The target is a GFA family protein from Ruegeria.

Target sequence: MSCVTCHCDSCRRQCAAPMTTYFGVRDGQWCWTGEAPKTFNSSPGVERCFCPNCGTPISFRSQSMSDVLHLYVATLEDPNQLEPTLHVAHEEKLHWLKLGDDLPTCIGPDYTKVQPLP

Starting binder: QHYGYYFPYAIFFQKKGKPQKKKKLSKKELKAAKAFLKAQGIDPKELDNYDFLFIRTRRRRRHQ

The two are predicted to dock like this:
């Protein structure tokens, strides 16, 4: 399962945070247990989901990885279940954010060259 | 009313191999997981063939 910390502006805006961590699941491997969350298009080719009752950001889907749903780790019941292994969109990282890990980094959001989808 | 720990949004997925770490599900989580499998037409006895991730939503601040 691919789990990454993203520094891109779009994820910062959706989560109102300096960075966020998400993991990917392929279509056919998942479904919602109840009502699906509400969606909106945040930019061309990006659809984002949130809870309409509390506003929590839940997921996004990008046209560049159209068969993968990305879910935000911070919304999990146990957010320690998954740990990021890679920083993506690292060129967009806020300069004042100092992180103590030594994980590899890449330019842009495409982690599939470094971490194959599960 | 307090909505705190309903799981209106959760995902499940089929494990690709043997479980590496079996997290014990809470009573509430176990009930939701079995209900979800049943709703998808999957025998609840197959629970151990699936991983579950539960999304928490919060509707109200707790009193301090």
């Amino acid at each position: 399962m691919s789990c990454v910390t993203c520094h891109c502006d779009s994820c910062r805006r959706q989560c109102a945070a300096p960075m966020t961590t998400y993991f990917g699941v392929r279509d056919g491997q998942w479904c919602w247990t109840g009502e699906a969350p509400k969606t909106f298009n945040s930019s061309p080719g990006v659809e984002r989901c949130f809870c309409p009752n509390c506003g929590t950001p839940i997921s996004f889907r990008s046209q560049s990885m159209s068969d993968v749903l990305h879910l935000y780790v911070a919304t999990l019941e146990d957010p320690n279940q998954l740990e990021p292994t890679l920083h993506v969109a690292h060129e967009e990282k806020l300069h004042w954010l100092k992180l103590g890990d030594d994980l590899p980094t890449c330019i842009g959001p495409d982690y599939t060259k470094v971490q194959p989808l599960p | 009313q307090h909505y705190g720990y309903y799981f209106p949004y959760a995902i499940f997925f089929q494990k690709k191999g043997k479980p590496q770490k079996k997290k014990k599900l809470s009573k509430k989580e176990l009930k939701a997981a079995k209900a979800f499998l049943k709703a998808q037409g999957i025998d609840p006895k197959e629970l151990d063939n699936y991983d579950f991730l539960f999304i928490r939503t919060r509707r109200r601040r707790r009193h301090q």

All structures and binding outcomes here are computed, not measured.

## Candidate 1

Leu53Ser/Phe54His changes the binder's second strand, whose contacts are unknown because the starting design has no reliable placement. The pair likely disfavors complex formation. The binder remains unplaced, so contacts cannot explain the result.

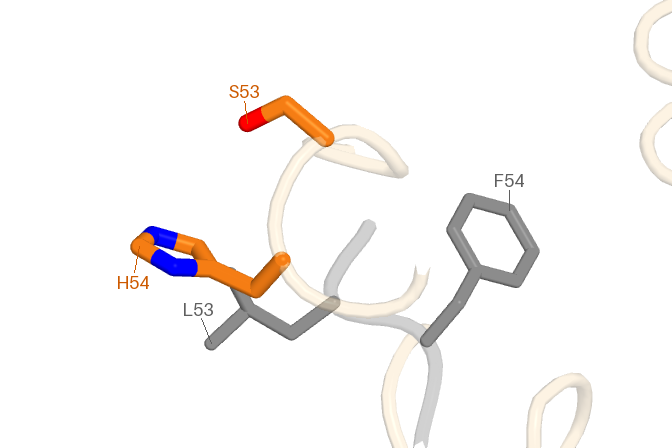
Leu53Ser/Phe54His, with the old binder overlaid on the new pose, has no target residue near enough to draw (close-ups show old side chains gray, new ones orange and target residues blue). In every panel, a dashed line is a polar contact in that particular model; the description keeps to bonds found in a majority of the models.

## Candidate 2

Gln20Val/Ile55Val alters a loop and the second strand of the still unplaced binder. It appears to improve predicted binding and becomes the incumbent. The binder now docks, with Val20 against target Leu82 and Val55 against target Leu71 and Thr75. Compact hydrophobic side chains plausibly suit these patches, though either mutation could be responsible.

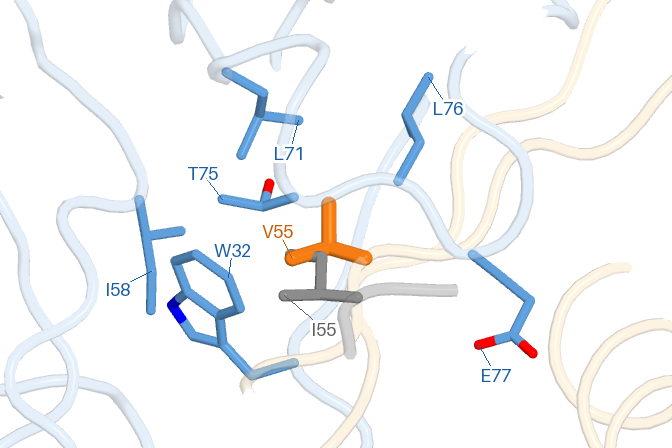
Ile55Val with target Trp32, Ile58, Leu71, Thr75, Leu76 and Glu77.

## Candidate 3

Next is Phe7Ile/Lys21Ala/Arg58Val, all in loops. Phe7 has no stable partner, Arg58 touches target Cys54, and Lys21 hydrogen-bonds to target Gln81 and forms a salt bridge with Glu83. The set is likely a setback. Docking becomes unreliable, perhaps because alanine cannot replace that salt bridge.

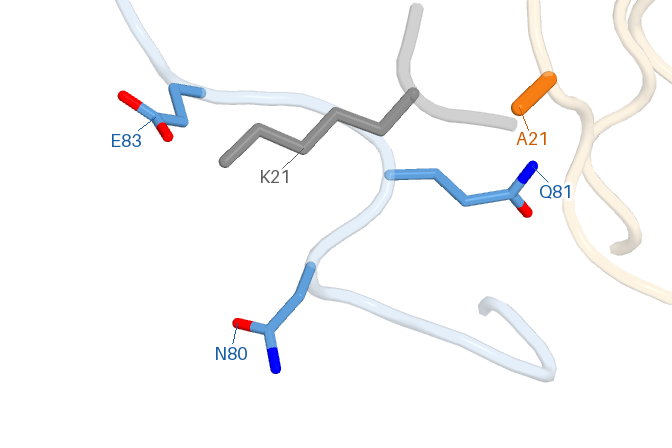
Lys21Ala, overlaid on the earlier pose, with target Asn80, Gln81 and Glu83.

## Candidate 4

Tyr6Asp/Lys18Gln/Thr57Ala replaces two loop residues without lasting contacts, plus Thr57, which lies against target Cys51, Cys54, Thr56 and Ile58. Predicted affinity improves over the incumbent, and all three carry forward. Ala57 still touches target Cys51 and gains a backbone hydrogen bond to Thr56, so a smaller side chain may let the main chain approach. Gln18 grazes target Met1, and Asp6 has no steady partner.

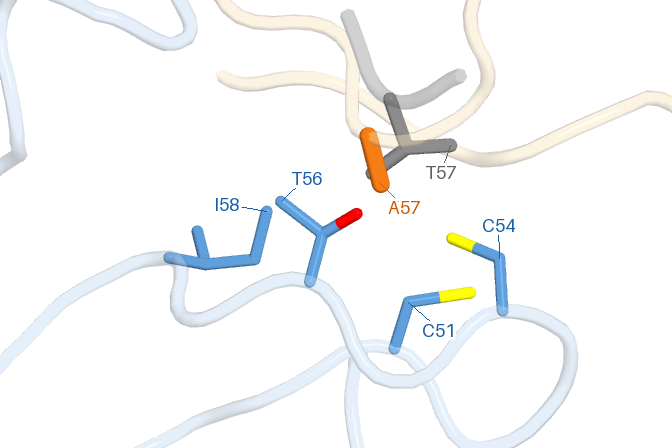
Thr57Ala with target Cys51, Cys54, Thr56 and Ile58.

## Candidate 5

Pro8Ala/Tyr9Glu/Phe12Val covers the first strand and the loop before it. Pro8 touches target Glu35, Tyr9 pairs with the backbone of target Thr33, and Phe12 contacts target Met1, Val25 and Gln29. The predicted consequence is stronger binding, making this the incumbent.

Ala8 meets target Cys51, Glu9 keeps the pairing, and Val12 rests on target Phe23 and Val25. Binder Asp6 and Phe7 gain backbone hydrogen bonds to target Asn53 and Glu35, respectively. Removing proline's constraint may let the pairing extend, but no mutation is isolated.

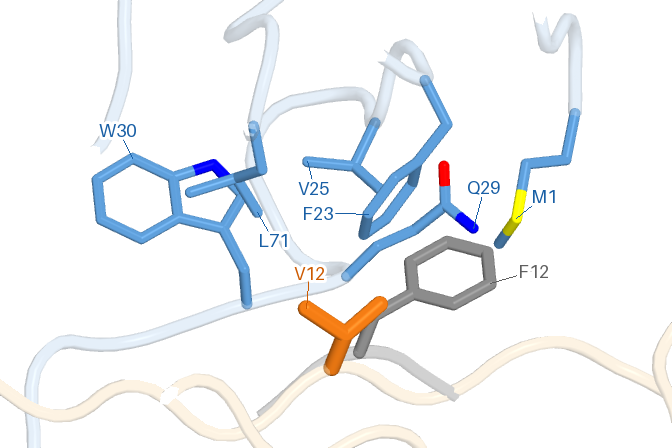
Phe12Val with target Met1, Phe23, Val25, Gln29, Trp30 and Leu71.

## Candidate 6

Ala10Leu/Gln18Met/Val55Leu changes both strands and a loop. Ala10 sits against target Trp32, Val55 against target Ile58 and Leu71, and Gln18 brushes target Met1. The set likely disfavors complex formation strongly. No dependable pose survives, suggesting that one or both strand sites lack room for leucine.

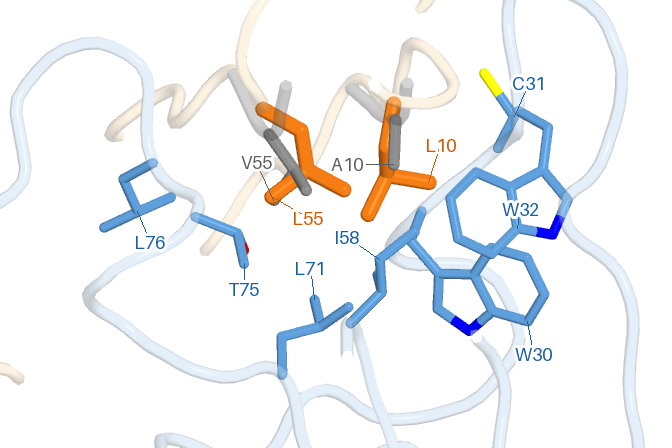
Val55Leu and Ala10Leu with target Trp30, Cys31, Trp32, Ile58, Leu71, Thr75 and Leu76.

## Candidate 7

In Asp6Thr/Ala8Lys/Ile11Glu, the outgoing Asp6 bonds to target Asn53 and lies near the like-charged Glu35. Ala8 touches target Cys51, while Ile11 pairs with target Cys31 and leans on Thr33. The mutations appear to impair predicted binding severely. The model cannot place the binder, possibly because charged side chains suit these nonpolar contacts poorly.

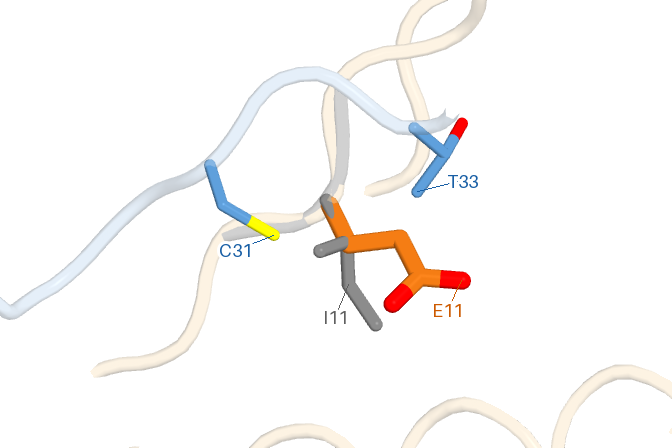
Ile11Glu with target Cys31 and Thr33.

## Candidate 8

Ala10Leu/Leu53Gln/Ala57Gly changes the residues facing target Trp32, the Leu76/Gln81/Leu82 patch, and Cys51/Thr56, respectively. It is likely a major setback. The pose is lost, as in the other Ala10Leu candidate. Crowding is a reasonable suspect, but glutamine also weakens a hydrophobic contact and glycine loosens the loop.

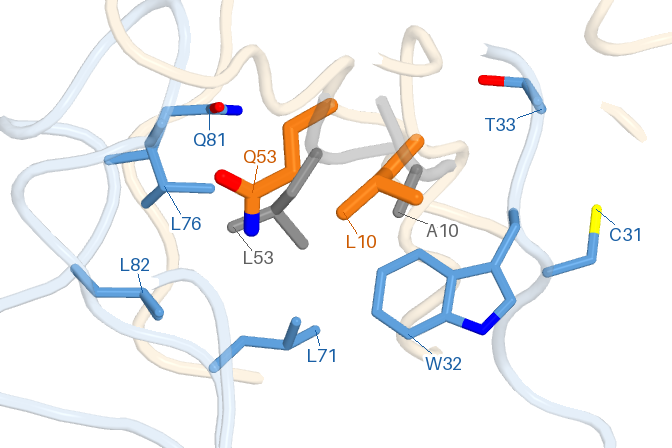
Ala10Leu and Leu53Gln, overlaid on the earlier pose, with target Cys31, Trp32, Thr33, Leu71, Leu76, Gln81 and Leu82.

## Candidate 9

Gln14Asp/Glu29Asp/Phe36Leu involves the first strand and the helix. Gln14 hydrogen-bonds to target Gln29, binder Glu29 skims target Glu77, and Phe36 covers target Gln29, Trp30 and Cys31. Predicted affinity falls far below the incumbent's. Docking turns uncertain, perhaps because leucine cannot match the ring's coverage and aspartate is a poor strand former.

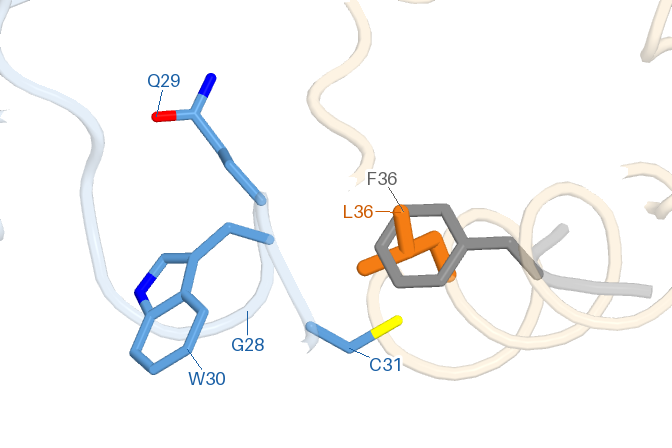
Phe36Leu with target Gly28, Gln29, Trp30 and Cys31.

## Candidate 10

With Phe13Met/Glu29Asn/Arg59Lys, the outgoing Phe13 touches and pairs with target Gln29. Glu29 grazes target Glu77, whose backbone accepts a hydrogen bond from Arg59. The expected consequence is roughly preserved binding, so the incumbent stays. Met13 and Lys59 keep those hydrogen bonds, which may explain the tolerance. Asn29 adds one to target Glu77 without evident net benefit.

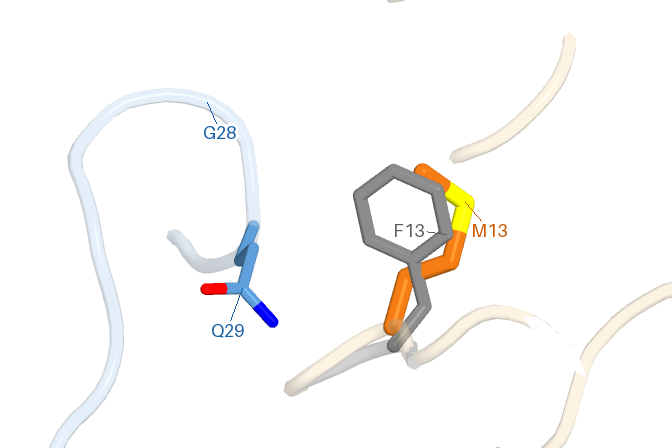
Phe13Met with target Gly28 and Gln29.

## Candidate 11

Glu9Asp/Lys23Ile/Leu53Arg comes next. Glu9 pairs with target Thr33, Lys23 lies along target Glu77, Asp78 and Gln81, and Leu53 meets target Leu76, Gln81 and Leu82. The set likely disfavors complex formation heavily. No convincing complex remains. Plausibly, it removes a positive charge from an acidic surface and forces one onto a hydrophobic patch.

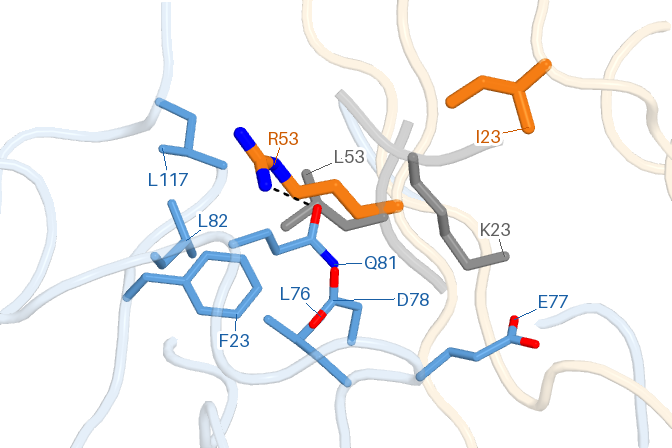
Leu53Arg and Lys23Ile with target Phe23, Leu76, Glu77, Asp78, Gln81, Leu82 and Leu117.

## Candidate 12

Lys21Leu/Arg56Leu/Ala57Leu replaces Lys21, which bonds to target Gln81, Arg56, which pairs with target Thr75 and salt-bridges Glu77, and Ala57, beside target Cys51 and Thr56. It appears to impair predicted binding sharply. The binder has no settled position. Leucine cannot form the salt bridge and may be too bulky at position 57.

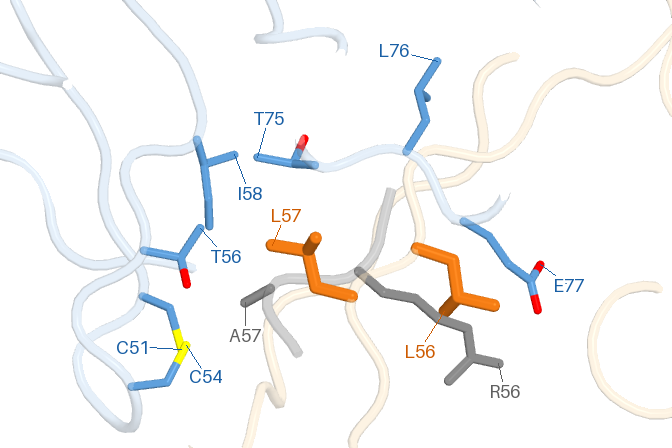
Ala57Leu and Arg56Leu with target Cys51, Cys54, Thr56, Ile58, Thr75, Leu76 and Glu77.

## Candidate 13

Asp6Asn/Val12Phe/Phe13Leu changes residues touching target Glu35/Asn53, Phe23/Val25 and Gln29, respectively. It is likely a large setback. The pose is no longer trustworthy. Phe12 was compatible with docking earlier, so any crowding would depend on its new surroundings, and the contacts leave the cause open.

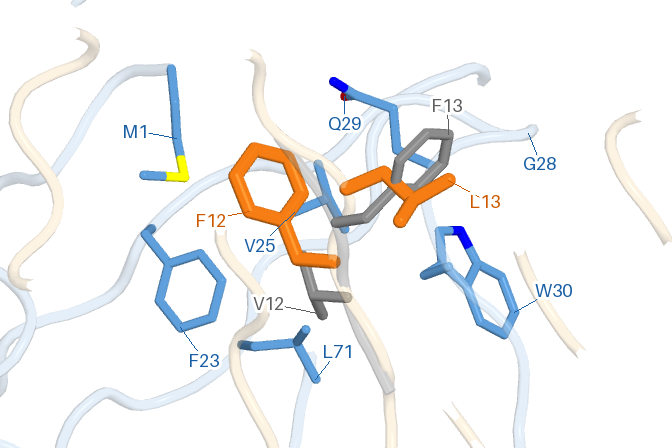
Val12Phe and Phe13Leu with target Met1, Phe23, Val25, Gly28, Gln29, Trp30 and Leu71.

## Candidate 14

In Phe7Tyr/Gln14Val/Pro19Gly, the outgoing Phe7 pairs with target Glu35 and covers Cys51, Asn53 and Cys54. Gln14 contacts target Met1 and Gln29, and Pro19 brushes target Gln81 and Leu82. Predicted affinity rises, giving a new incumbent.

Tyr7 and Gly19 keep their predecessors' contacts. Val14 now touches target Leu117, and binder Lys15 gains a backbone hydrogen bond with target Pro118. Strand-favoring valine may help recruit the target's tail, although it is not tested alone.

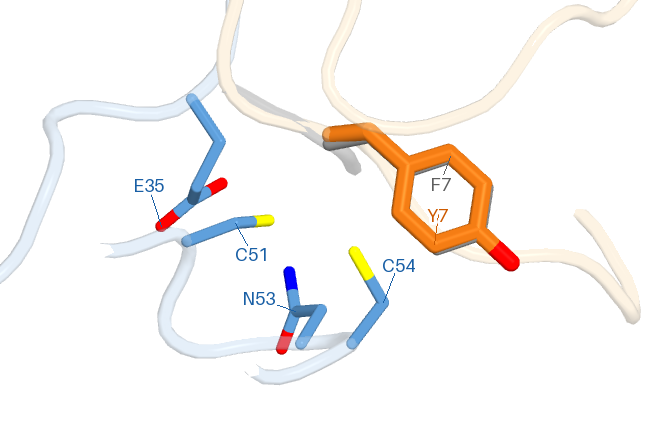
Phe7Tyr with target Glu35, Cys51, Asn53 and Cys54.

## Candidate 15

Phe13Trp/Arg56Glu replaces the ring against target Gly28 and Gln29 and the salt-bridge partner of target Glu77. The predicted consequence is weaker binding, and the incumbent stands. Trp13 extends to target Trp30 and Cys31, but the Leu117 contact and Pro118 backbone bond disappear. Glu56 keeps its pairing with target Thr75 but loses the salt bridge, and repulsion from Glu77 may contribute.

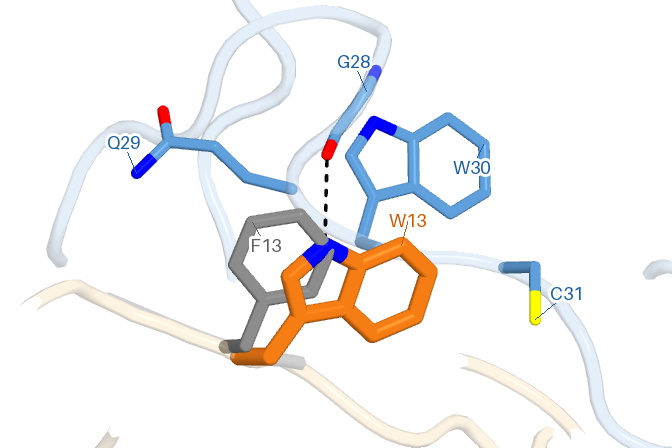
Phe13Trp with target Gly28, Gln29, Trp30 and Cys31.

## Candidate 16

Phe13Met/Glu29Asn/Lys38Arg alters the ring beside target Gly28 and Gln29, a helix glutamate near target Glu77, and a helix lysine with no steady partner. It likely leaves complex formation about unchanged and is not kept. Met13 retains the pairing with target Gln29, Asn29 bonds to target Glu77, and Arg38 finds no partner. The backbone at position 13 again seems to matter more than the ring.

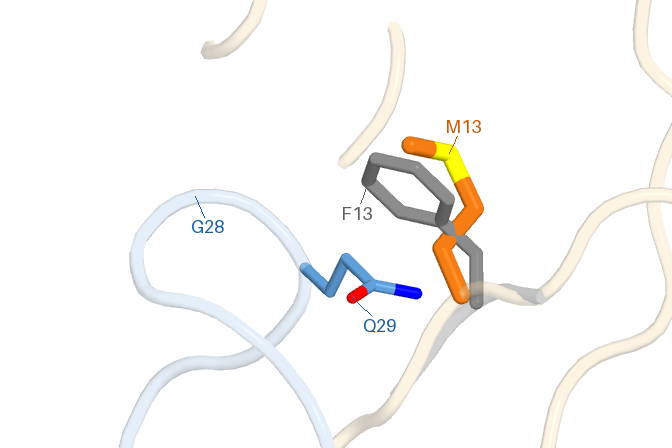
Phe13Met with target Gly28 and Gln29.

## What the predictions favor

The best design is candidate 14, with a confidently modelled interface and far better predicted binding than the start.

Final binder: QHYGYDYAEAIVFVKKGQGVKKKKLSKKELKAAKAFLKAQGIDPKELDNYDFLFVRARRRRRHQ

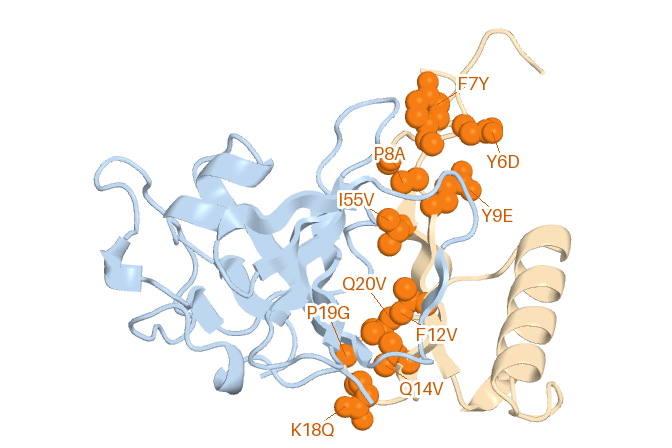
The final complex, with the target pale blue, the binder pale orange and side chains that differ from the start as orange spheres.

The predictions favor backbone pairing along two target edges. Binder residues 7, 9, 11 and 13 pair with target Glu35, Thr33, Cys31 and Gln29, while binder residues 54 and 56 pair with target Glu77 and Thr75.

Since mutations came in groups, side-chain preferences are inferences. The models favor alanine at binder positions 8, 10 and 57, valine at 12, 14 and 55, and hydrophobic Ile11 and Leu53. Aromatic rings suit positions 7 and 36, while 13 tolerates methionine. Binder Lys21 and Arg56 complement target Glu83 and Glu77.

Avoid added bulk at the small sites, polar or charged replacements at 11 and 53, and removing positive charge beside the target's Glu77 and Glu83.